Designing a minibinder for a bacterial MmcQ/YjbR family protein

The target is a bacterial DNA-binding protein of the MmcQ/YjbR family.

Target sequence: MAKKPEIERRGRSAERAALRHPSLASIEKHLARVRAIALAMPGASERKSHGEPTFFVGKRVFAMMSIDHHEDGRLAVLVPLAEGEQERLLAENPKRYYYPAYVGPSGWVGIHLSRISDAGLKRHVAAAWALVAPKKRPGR

Starting binder: DSSWEDLKDVKNLEDLDAVAALLARAFKAKQFSEFFYFLELIERAFDKSKDPELRREIIKRMKAVFKKNKIPVTPYWKDIFNQ

Modelled complex:
């Protein structure tokens, strides 16, 4: 079809179109993993009416799915990190972590979901939640 | 508030102006959920539109928005900007 946008309008992006892209089954599996972990966090909610699945505490985002964004072949969750952690993780495990578009300059990292255990994912999601959750809690 | 969630498409220049402004505001405020939502609307409009004027204005407006707000230019937008 001459009107296929990905082929004709994206001739310059043919390399991305040739990448291996996640299957529906893989997307469903890993989204379920992230949902189970993120929605267990105190006060967590998910917006289901726009964009990619995104997880909030109050009005603050602590995790966002990135599902084959611009046909990049990735199936990932994006999380904010404490200062210095982005550079460290990218250097130490570049097969698991990547520098995400748009939010990378703000200290976020992309986590390849097929390359992280549930325990590792939970640690990252919990740390992200703790970074952004409201800080005015009564002490004991 | 949910008013921006009512924007479903960019079909004309008025929609483009409204969504581009909301996109820029969301990026500056680090409201990344809203940013990605508005960005997706404009990307879909560019990919689907057969209106040469709308396509030209998307390129023009988005170049300006990315530069003014220091939004990183991804390979997808670099290809579009270099048409």
């Amino acid at each position: 079809m001459a009107k296929k946008p990905e082929i004709e309008r994206r001739g310059r992006s043919a390399e991305r179109a040739a990448l291996r892209h996640p299957s529906l089954a893989s997307i469903e599996k890993h989204l379920a993993r992230v949902r189970a972990i993120a929605l267990a966090m105190p006060g967590a909610s998910e917006r289901k009416s726009h964009g990619e699945p995104t997880f909030f505490v109050g009005k603050r985002v602590f995790a966002m799915m990135s599902i084959d964004h611009h046909e990049d072949g990735r199936l990932a969750v994006l999380v904010p990190l404490a200062e210095g952690e982005q550079e460290r993780l990218l250097a130490e495990n570049p097969k698991r972590y990547y520098y995400p578009a748009y939010v990378g300059p703000s200290g976020w990292v992309g986590i390849h979901l097929s390359r992280i255990s549930d325990a590792g994912l939970k640690r990252h999601v919990a740390a992200a939640w703790a970074l952004v959750a409201p800080k005015k809690r009564p002490g004991r | 508030d949910s008013s921006w969630e009512d924007l479903k498409d960019v079909k004309n220049l008025e929609d483009l102006d409204a969504v581009a402004a909301l996109l820029a505001r969301a990026f500056k405020a680090k409201q990344f959920s809203e940013f990605f939502y508005f960005l997706e609307l404009i990307e879909r409009a560019f990919d689907k539109s057969k209106d040469p004027e709308l396509r030209r204005e998307i390129i023009k407006r988005m170049k300006a928005v990315f530069k003014k707000n220091k939004i990183p230019v991804t390979p997808y937008w670099k290809d579009i900007f270099n048409q």

All the structures and outcomes here are computational predictions, and none has been measured experimentally.

1. What happens with Y76E, in the binder's fifth helix? The change is expected to hurt. The tyrosine rests against the target's R10 and H70, whereas the glutamate lies against R12 and forms a salt bridge with R16. An acid looks like a natural partner for these arginines, but an exposed salt bridge competes with water, and in this setting it may not repay the loss of the ring's contacts. The starting binder remains the best design so far.

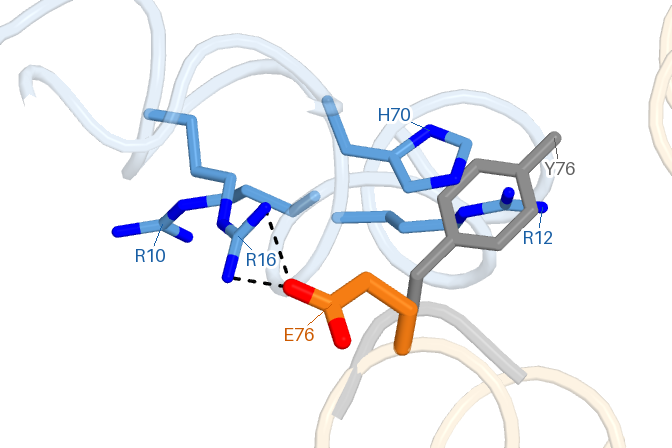
Y76E beside the target's R10, R12, R16 and H70, with the old side chain in gray, the new one in orange and target residues in blue. Here and below, any dashes link polar atoms that lie close in one sampled model; a bond that most other predictions lack is treated as absent in the text.

2. How does the binder take E40G, in its third helix? This is expected to hurt a great deal. The glutamate only grazes the target's G51, yet with glycine the binder can no longer be placed reliably on the target. So faint a contact hardly explains the loss. Glycine's flexibility makes it costly in the middle of a helix, and it may unsettle the one that supplies much of the interface.

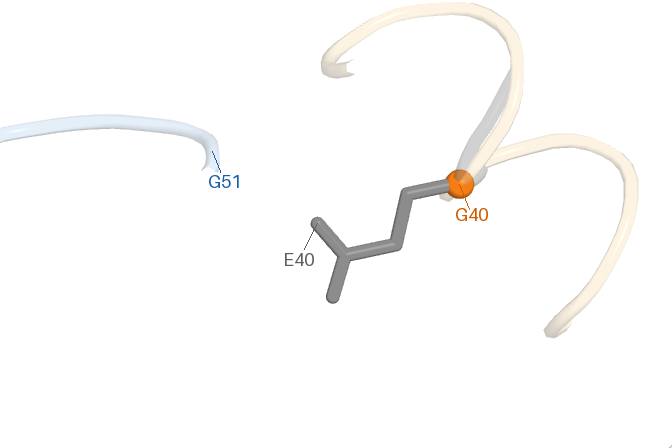
E40G near the target's G51, with the variant laid onto the earlier design's pose.

3. What about S33D, near the start of the same helix? It is expected to make little difference. The serine sits against the target's F56. Aspartate keeps that contact, reaches V61 and forms a salt bridge with R47. Perhaps the benefit of pairing charges is cancelled by the cost of holding a carboxylate beside hydrophobic side chains. Serine stays.

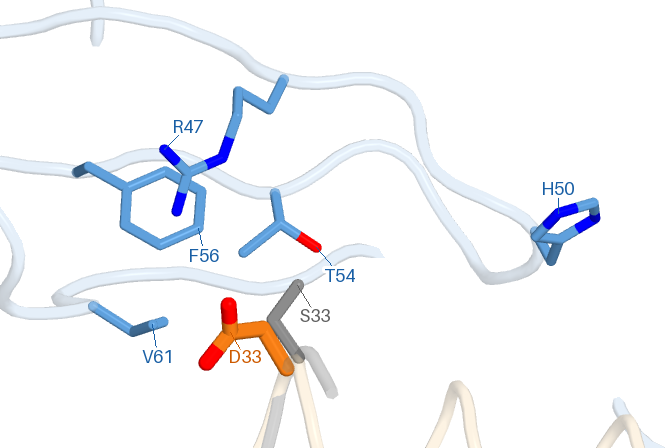
S33D among the target's R47, H50, T54, F56 and V61.

4. Suppose K30R, in the loop before the third helix, is combined with Y76E? A large setback is expected. The binder's K30 just brushes the target's S106, while Y76 leans on R10 and H70. The variant has no dependable binding position, so its new contacts are unknown. The result is poorer than with Y76E alone, which suggests that the arginine adds to the trouble in this combination, though the contacts do not say how.

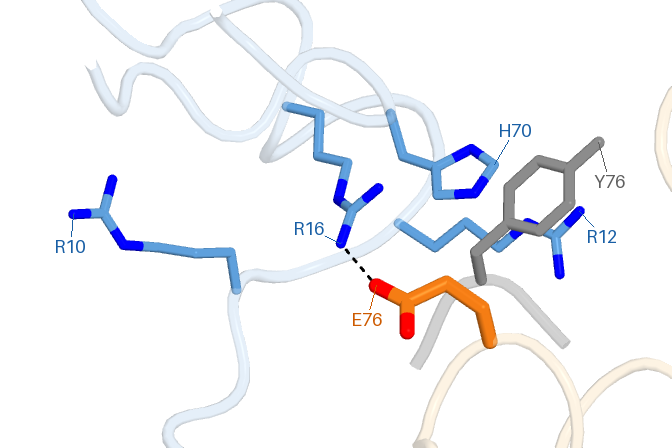
The Y76E site with the target's R10, R12, R16 and H70.

5. What comes of pairing E40G with Y76E? Together they are expected to hurt. The binder gives up the ring that meets the target's R10 and H70, puts glycine into its third helix, and ends up with an uncertain placement. Each change is unfavorable alone, yet the pair fares less badly than E40G does by itself. Evidently the predicted effects cannot simply be added.

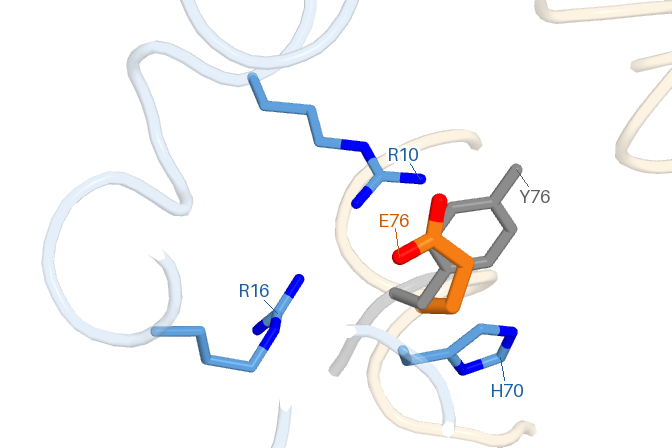
Y76E and the target's R10, R16 and H70, with the variant laid onto the earlier design's pose.

6. What does Y37T do in the third helix? The expected effect is roughly neutral. The tyrosine lies against the target's H50, while the smaller threonine hydrogen-bonds to S49. The binder's neighboring residues adjust too: S33 bonds to the target's S49 through both side chain and backbone, and F36 takes up contact with H50. These polar contacts seem to compensate for the ring, so a large aromatic appears dispensable here. With no clear gain, the change is not kept.

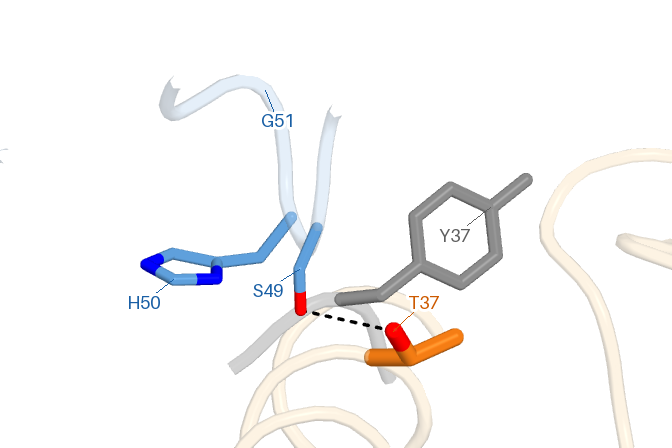
Y37T next to the target's S49, H50 and G51.

7. Now consider F36M, one residue earlier: how does it fare? Methionine is expected to hurt. The phenylalanine nestles against the target's M64, Y102 and V103, and without it the model cannot settle on how the binder docks. Methionine is also hydrophobic and similar in volume, but it is a flexible chain. This patch probably suits the flat, rigid face of a ring.

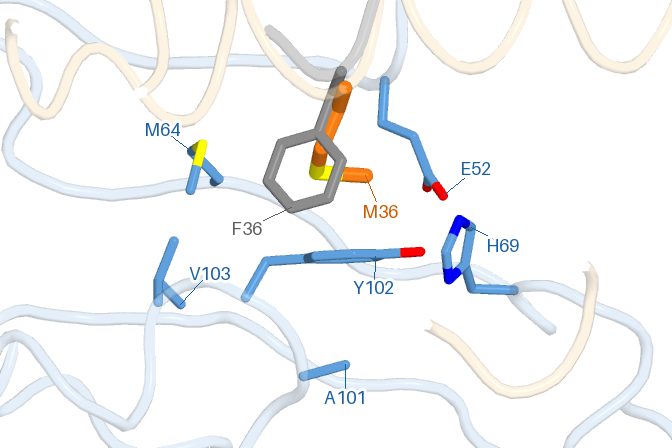
F36M with the target's M64, A101, Y102 and V103, the variant laid onto the earlier design's pose.

8. What follows from E5M/F46L, in the first and third helices? The pair is expected to hurt. The binder's E5 forms a salt bridge with the target's R47, whereas methionine finds no lasting partner. Position 46 makes no stable contact with the target as either phenylalanine or leucine. The binder shifts, bringing its F36 against the target's H50. The lost salt bridge is a plausible cause, but F46L could also disturb the binder's own packing, and this step cannot separate the two.

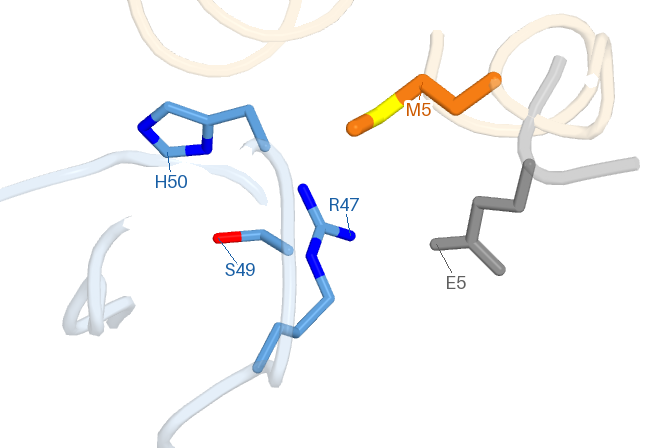
E5M near the target's R47, S49 and H50.

9. And E5L/L39I, in those same two helices? These changes are also expected to hurt, and they leave the binding position unresolved. Leucine cannot reproduce the salt bridge from the binder's E5 to the target's R47. Meanwhile, the binder's L39 rests on the target's Y102, and isoleucine, which branches closer to the backbone, may fit less comfortably against that ring and within the helix. Either change could be responsible.

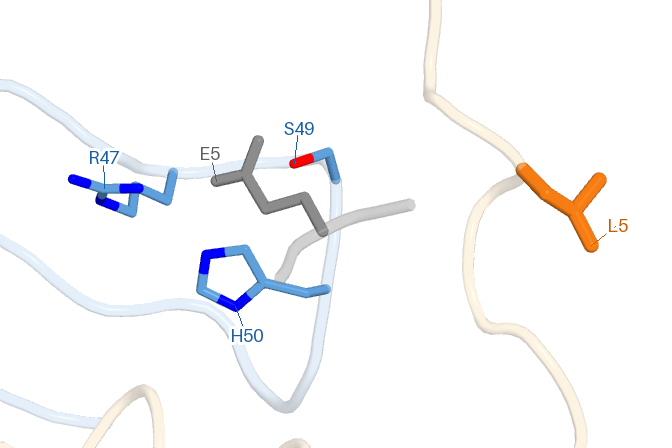
E5L and the target's R47, S49 and H50, with the variant laid onto the earlier design's pose.

10. What if adjacent residues change together, as in F36L/Y37E? This is expected to hurt severely. The binder loses the ring that meets the target's M64, Y102 and V103 along with the ring that meets H50, and no convincing arrangement of the complex emerges. Since position 37 tolerates threonine and position 36 does poorly with methionine, suspicion falls on F36L. Neither change is tried alone, however, so glutamate may share the blame.

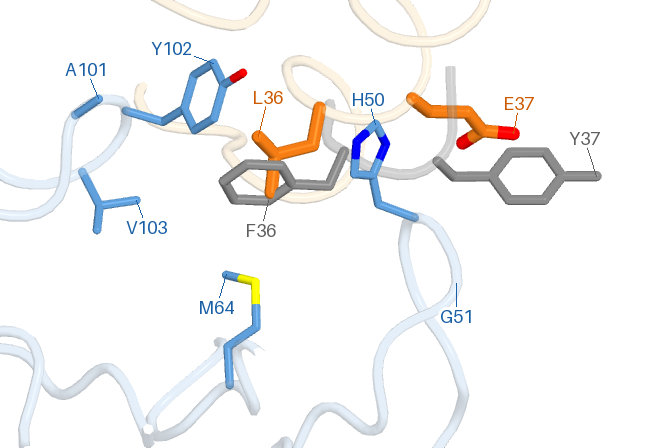
F36L/Y37E facing the target's H50, G51, M64, Y102 and V103.

11. How does F36M/E43Q compare, with both changes in the third helix? It is expected to hurt. The binder's E43 touches the target's H70 and hydrogen-bonds to it. Glutamine could in principle keep such a bond without the charge, but the variant's placement is too uncertain to tell. F36M alone already gives a similar setback, so this step says little about position 43.

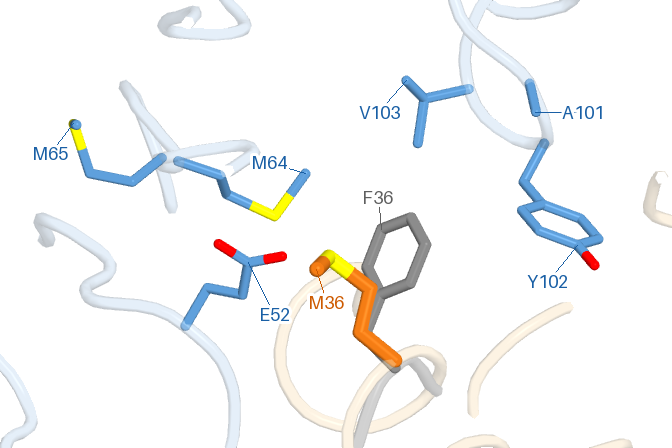
F36M with the target's M64, M65, Y102 and V103, the variant laid onto the earlier design's pose.

12. What happens when both tyrosines become acids in Y37D/Y76E? The pair is expected to help. Where the binder's Y37 lies against the target's H50, aspartate forms a salt bridge with R47, fits against S49, and hydrogen-bonds to S49 and the backbone of H50. The binder's E76 gives up the target's R10, keeps touching H70 and pairs with R12. The binder shifts, its S33 gains hydrogen bonds to the target's S49, and its F36 meets H50. A short acid seems well matched to this polar site around R47. Because Y76E alone is unfavorable, Y37D is the likelier source of the gain, although the two may depend on each other. Both are carried forward in the new best design so far.

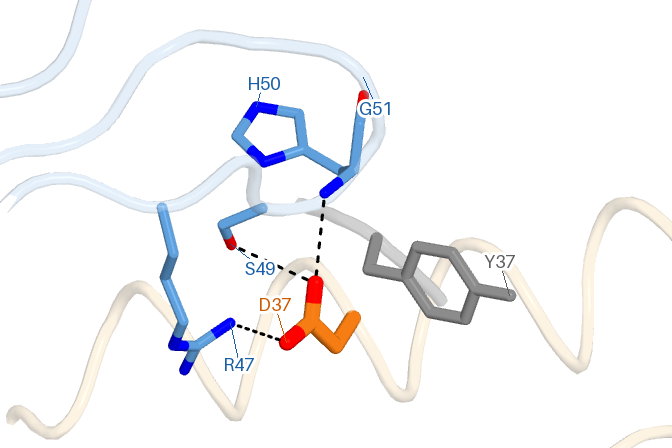
Y37D beside the target's R47, S49, H50 and G51.

13. What does E40G do in this new setting? Once more it is expected to hurt. The binder's E40 now lies against the target's H50, which glycine can only skim, and the binder's D37 also loses its close fit against S49. The loss of a contact one helical turn away is consistent with a loosened helix, as suspected in step 2. Glutamate stays.

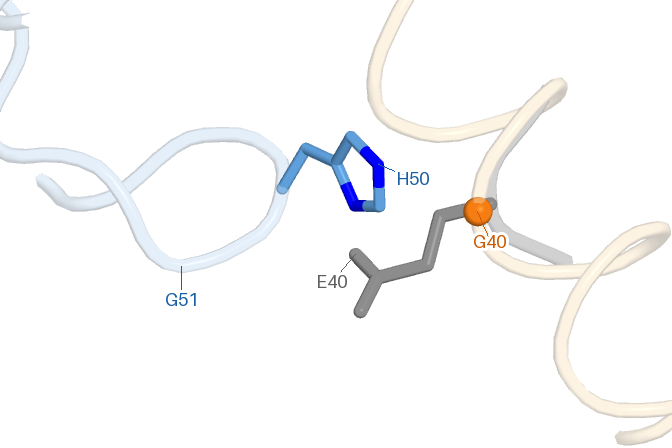
E40G near the target's H50 and G51.

14. And a glycine at the start of that helix, S33G? This one is expected to help. The serine hydrogen-bonds to the target's R47 and S49 and touches F56, while glycine makes only glancing contact with these and V61. As the binder shifts, its L39 meets the target's H50, its E40 bonds to that residue's backbone, and its E43 also bonds to H50. In exchange, the binder's D37 loses its fit against S49 and its bond to the H50 backbone, and its P72 leaves Y102. Removing the side chain may let the helix settle more favorably around H50, and glycine is generally less costly near a helix end than in the middle. S33G joins the best design so far.

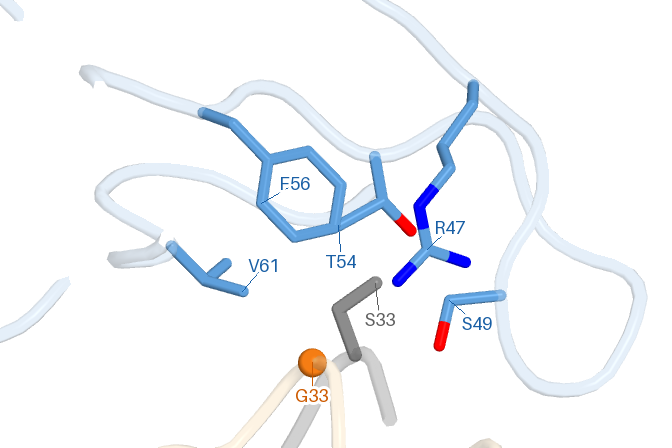
S33G facing the target's R47, S49, T54, F56 and V61.

15. What about T74E, in the loop before the fifth helix? It is expected to hurt badly. Threonine rests against the target's Y102, and glutamate touches both Y102 and A101. The binder moves, restoring its P72 contact with Y102 and adding a hydrogen bond from its E76 to the target's H70, but its W77 loses a hydrogen bond to Y102. A long, charged side chain probably sits poorly beside this ring and disrupts the loop around it, whatever contacts are added.

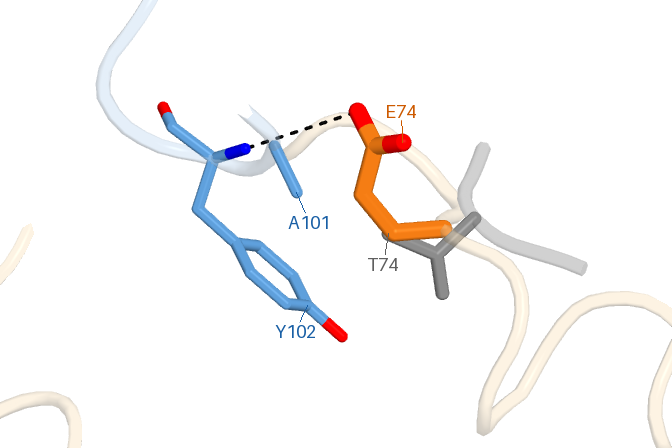
T74E against the target's A101 and Y102.

16. What is the effect of D9E/K68E, in an early loop and the fourth helix? The combination is expected to help. Neither position holds a lasting contact with the target before or after, so direct contacts do not explain the gain. K68E makes the binder more negative, which might suit a target surface rich in arginine and lysine, or the changes might steady the binder's fold. Their contributions cannot be separated, and both go into the best design so far.

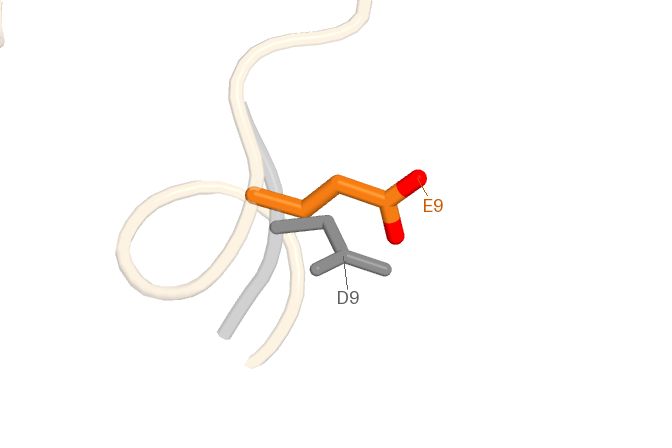
D9E, with no target residue close enough to be drawn.

17. How does T74E fare on this updated binder? A heavy loss is again expected. Glutamate extends the threonine's contact with the target's Y102 to include A101, and the binder's W77 again loses its hydrogen bond to Y102. This time the binder's E76 also loses a salt bridge, which by now is with the target's R16. The repeated loss at W77 supports the inference that compact threonine helps keep this region in place.

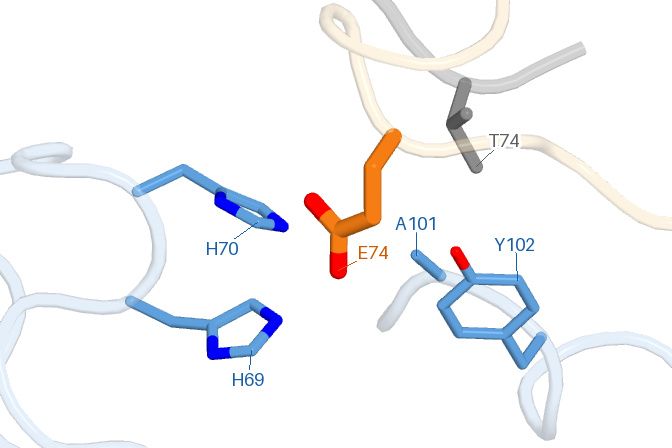
T74E with the target's H69, H70, A101 and Y102.

18. What does K30R/Q31E bring to the loop before the third helix? No appreciable change is expected. Where lysine only brushes the target's S106, arginine lies against it and hydrogen-bonds to its backbone. Glutamine makes faint contact with the target's K59 and R60, while glutamate forms a salt bridge with R60. These contacts at the rim may gain little over interactions with water, and the changes are not kept.

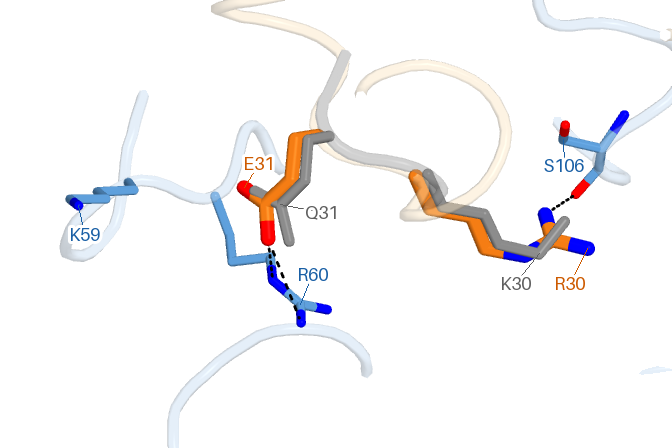
K30R/Q31E beside the target's K59, R60 and S106.

The best design overall comes from step 16 and carries D9E/S33G/Y37D/K68E/Y76E. It is predicted to be far better than the starting binder, and its interface is modelled with confidence.

Final binder: DSSWEDLKEVKNLEDLDAVAALLARAFKAKQFGEFFDFLELIERAFDKSKDPELRREIIKRMKAVFKENKIPVTPEWKDIFNQ

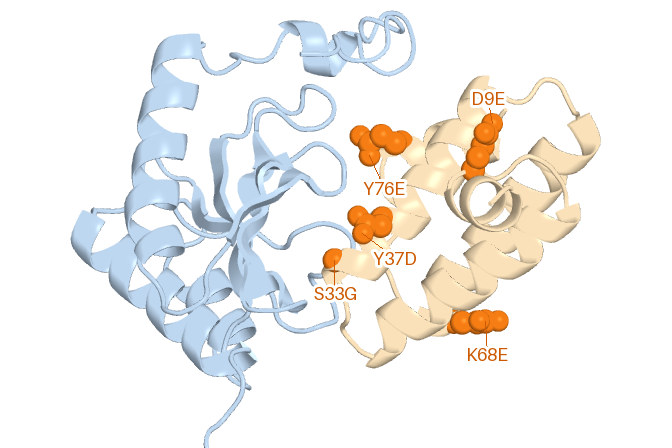
The whole final complex, with the target in pale blue, the binder in pale orange and the side chains that differ from the start as orange spheres.

What, then, does this target want from a binder? The predictions favor a hydrophobic center built around the target's Y102, which is surrounded by the binder's F35, F36, L39, F66, I71 and T74 and hydrogen-bonded by its W77. The binder's F32 covers the target's V103, S106 and W108, while F36 also reaches H50, M64 and V103. Within this center, the clearest preferences are for phenylalanine at 36 and compact threonine at 74; most of the other positions are never varied.

Around the center, the predictions favor acids: the binder's D37 pairs with the target's R47, its E40 and E43 hydrogen-bond to H50, and its E76 pairs with R16, though E76 is part of a gain only alongside D37. Glycine at binder position 33 appears to leave the third helix room to settle, and D9E/K68E is favorable without any steady contact with the target. The predictions argue against glycine at 40, glutamate at 74 and giving up the ring at 36, and against assuming that one more salt bridge means tighter binding.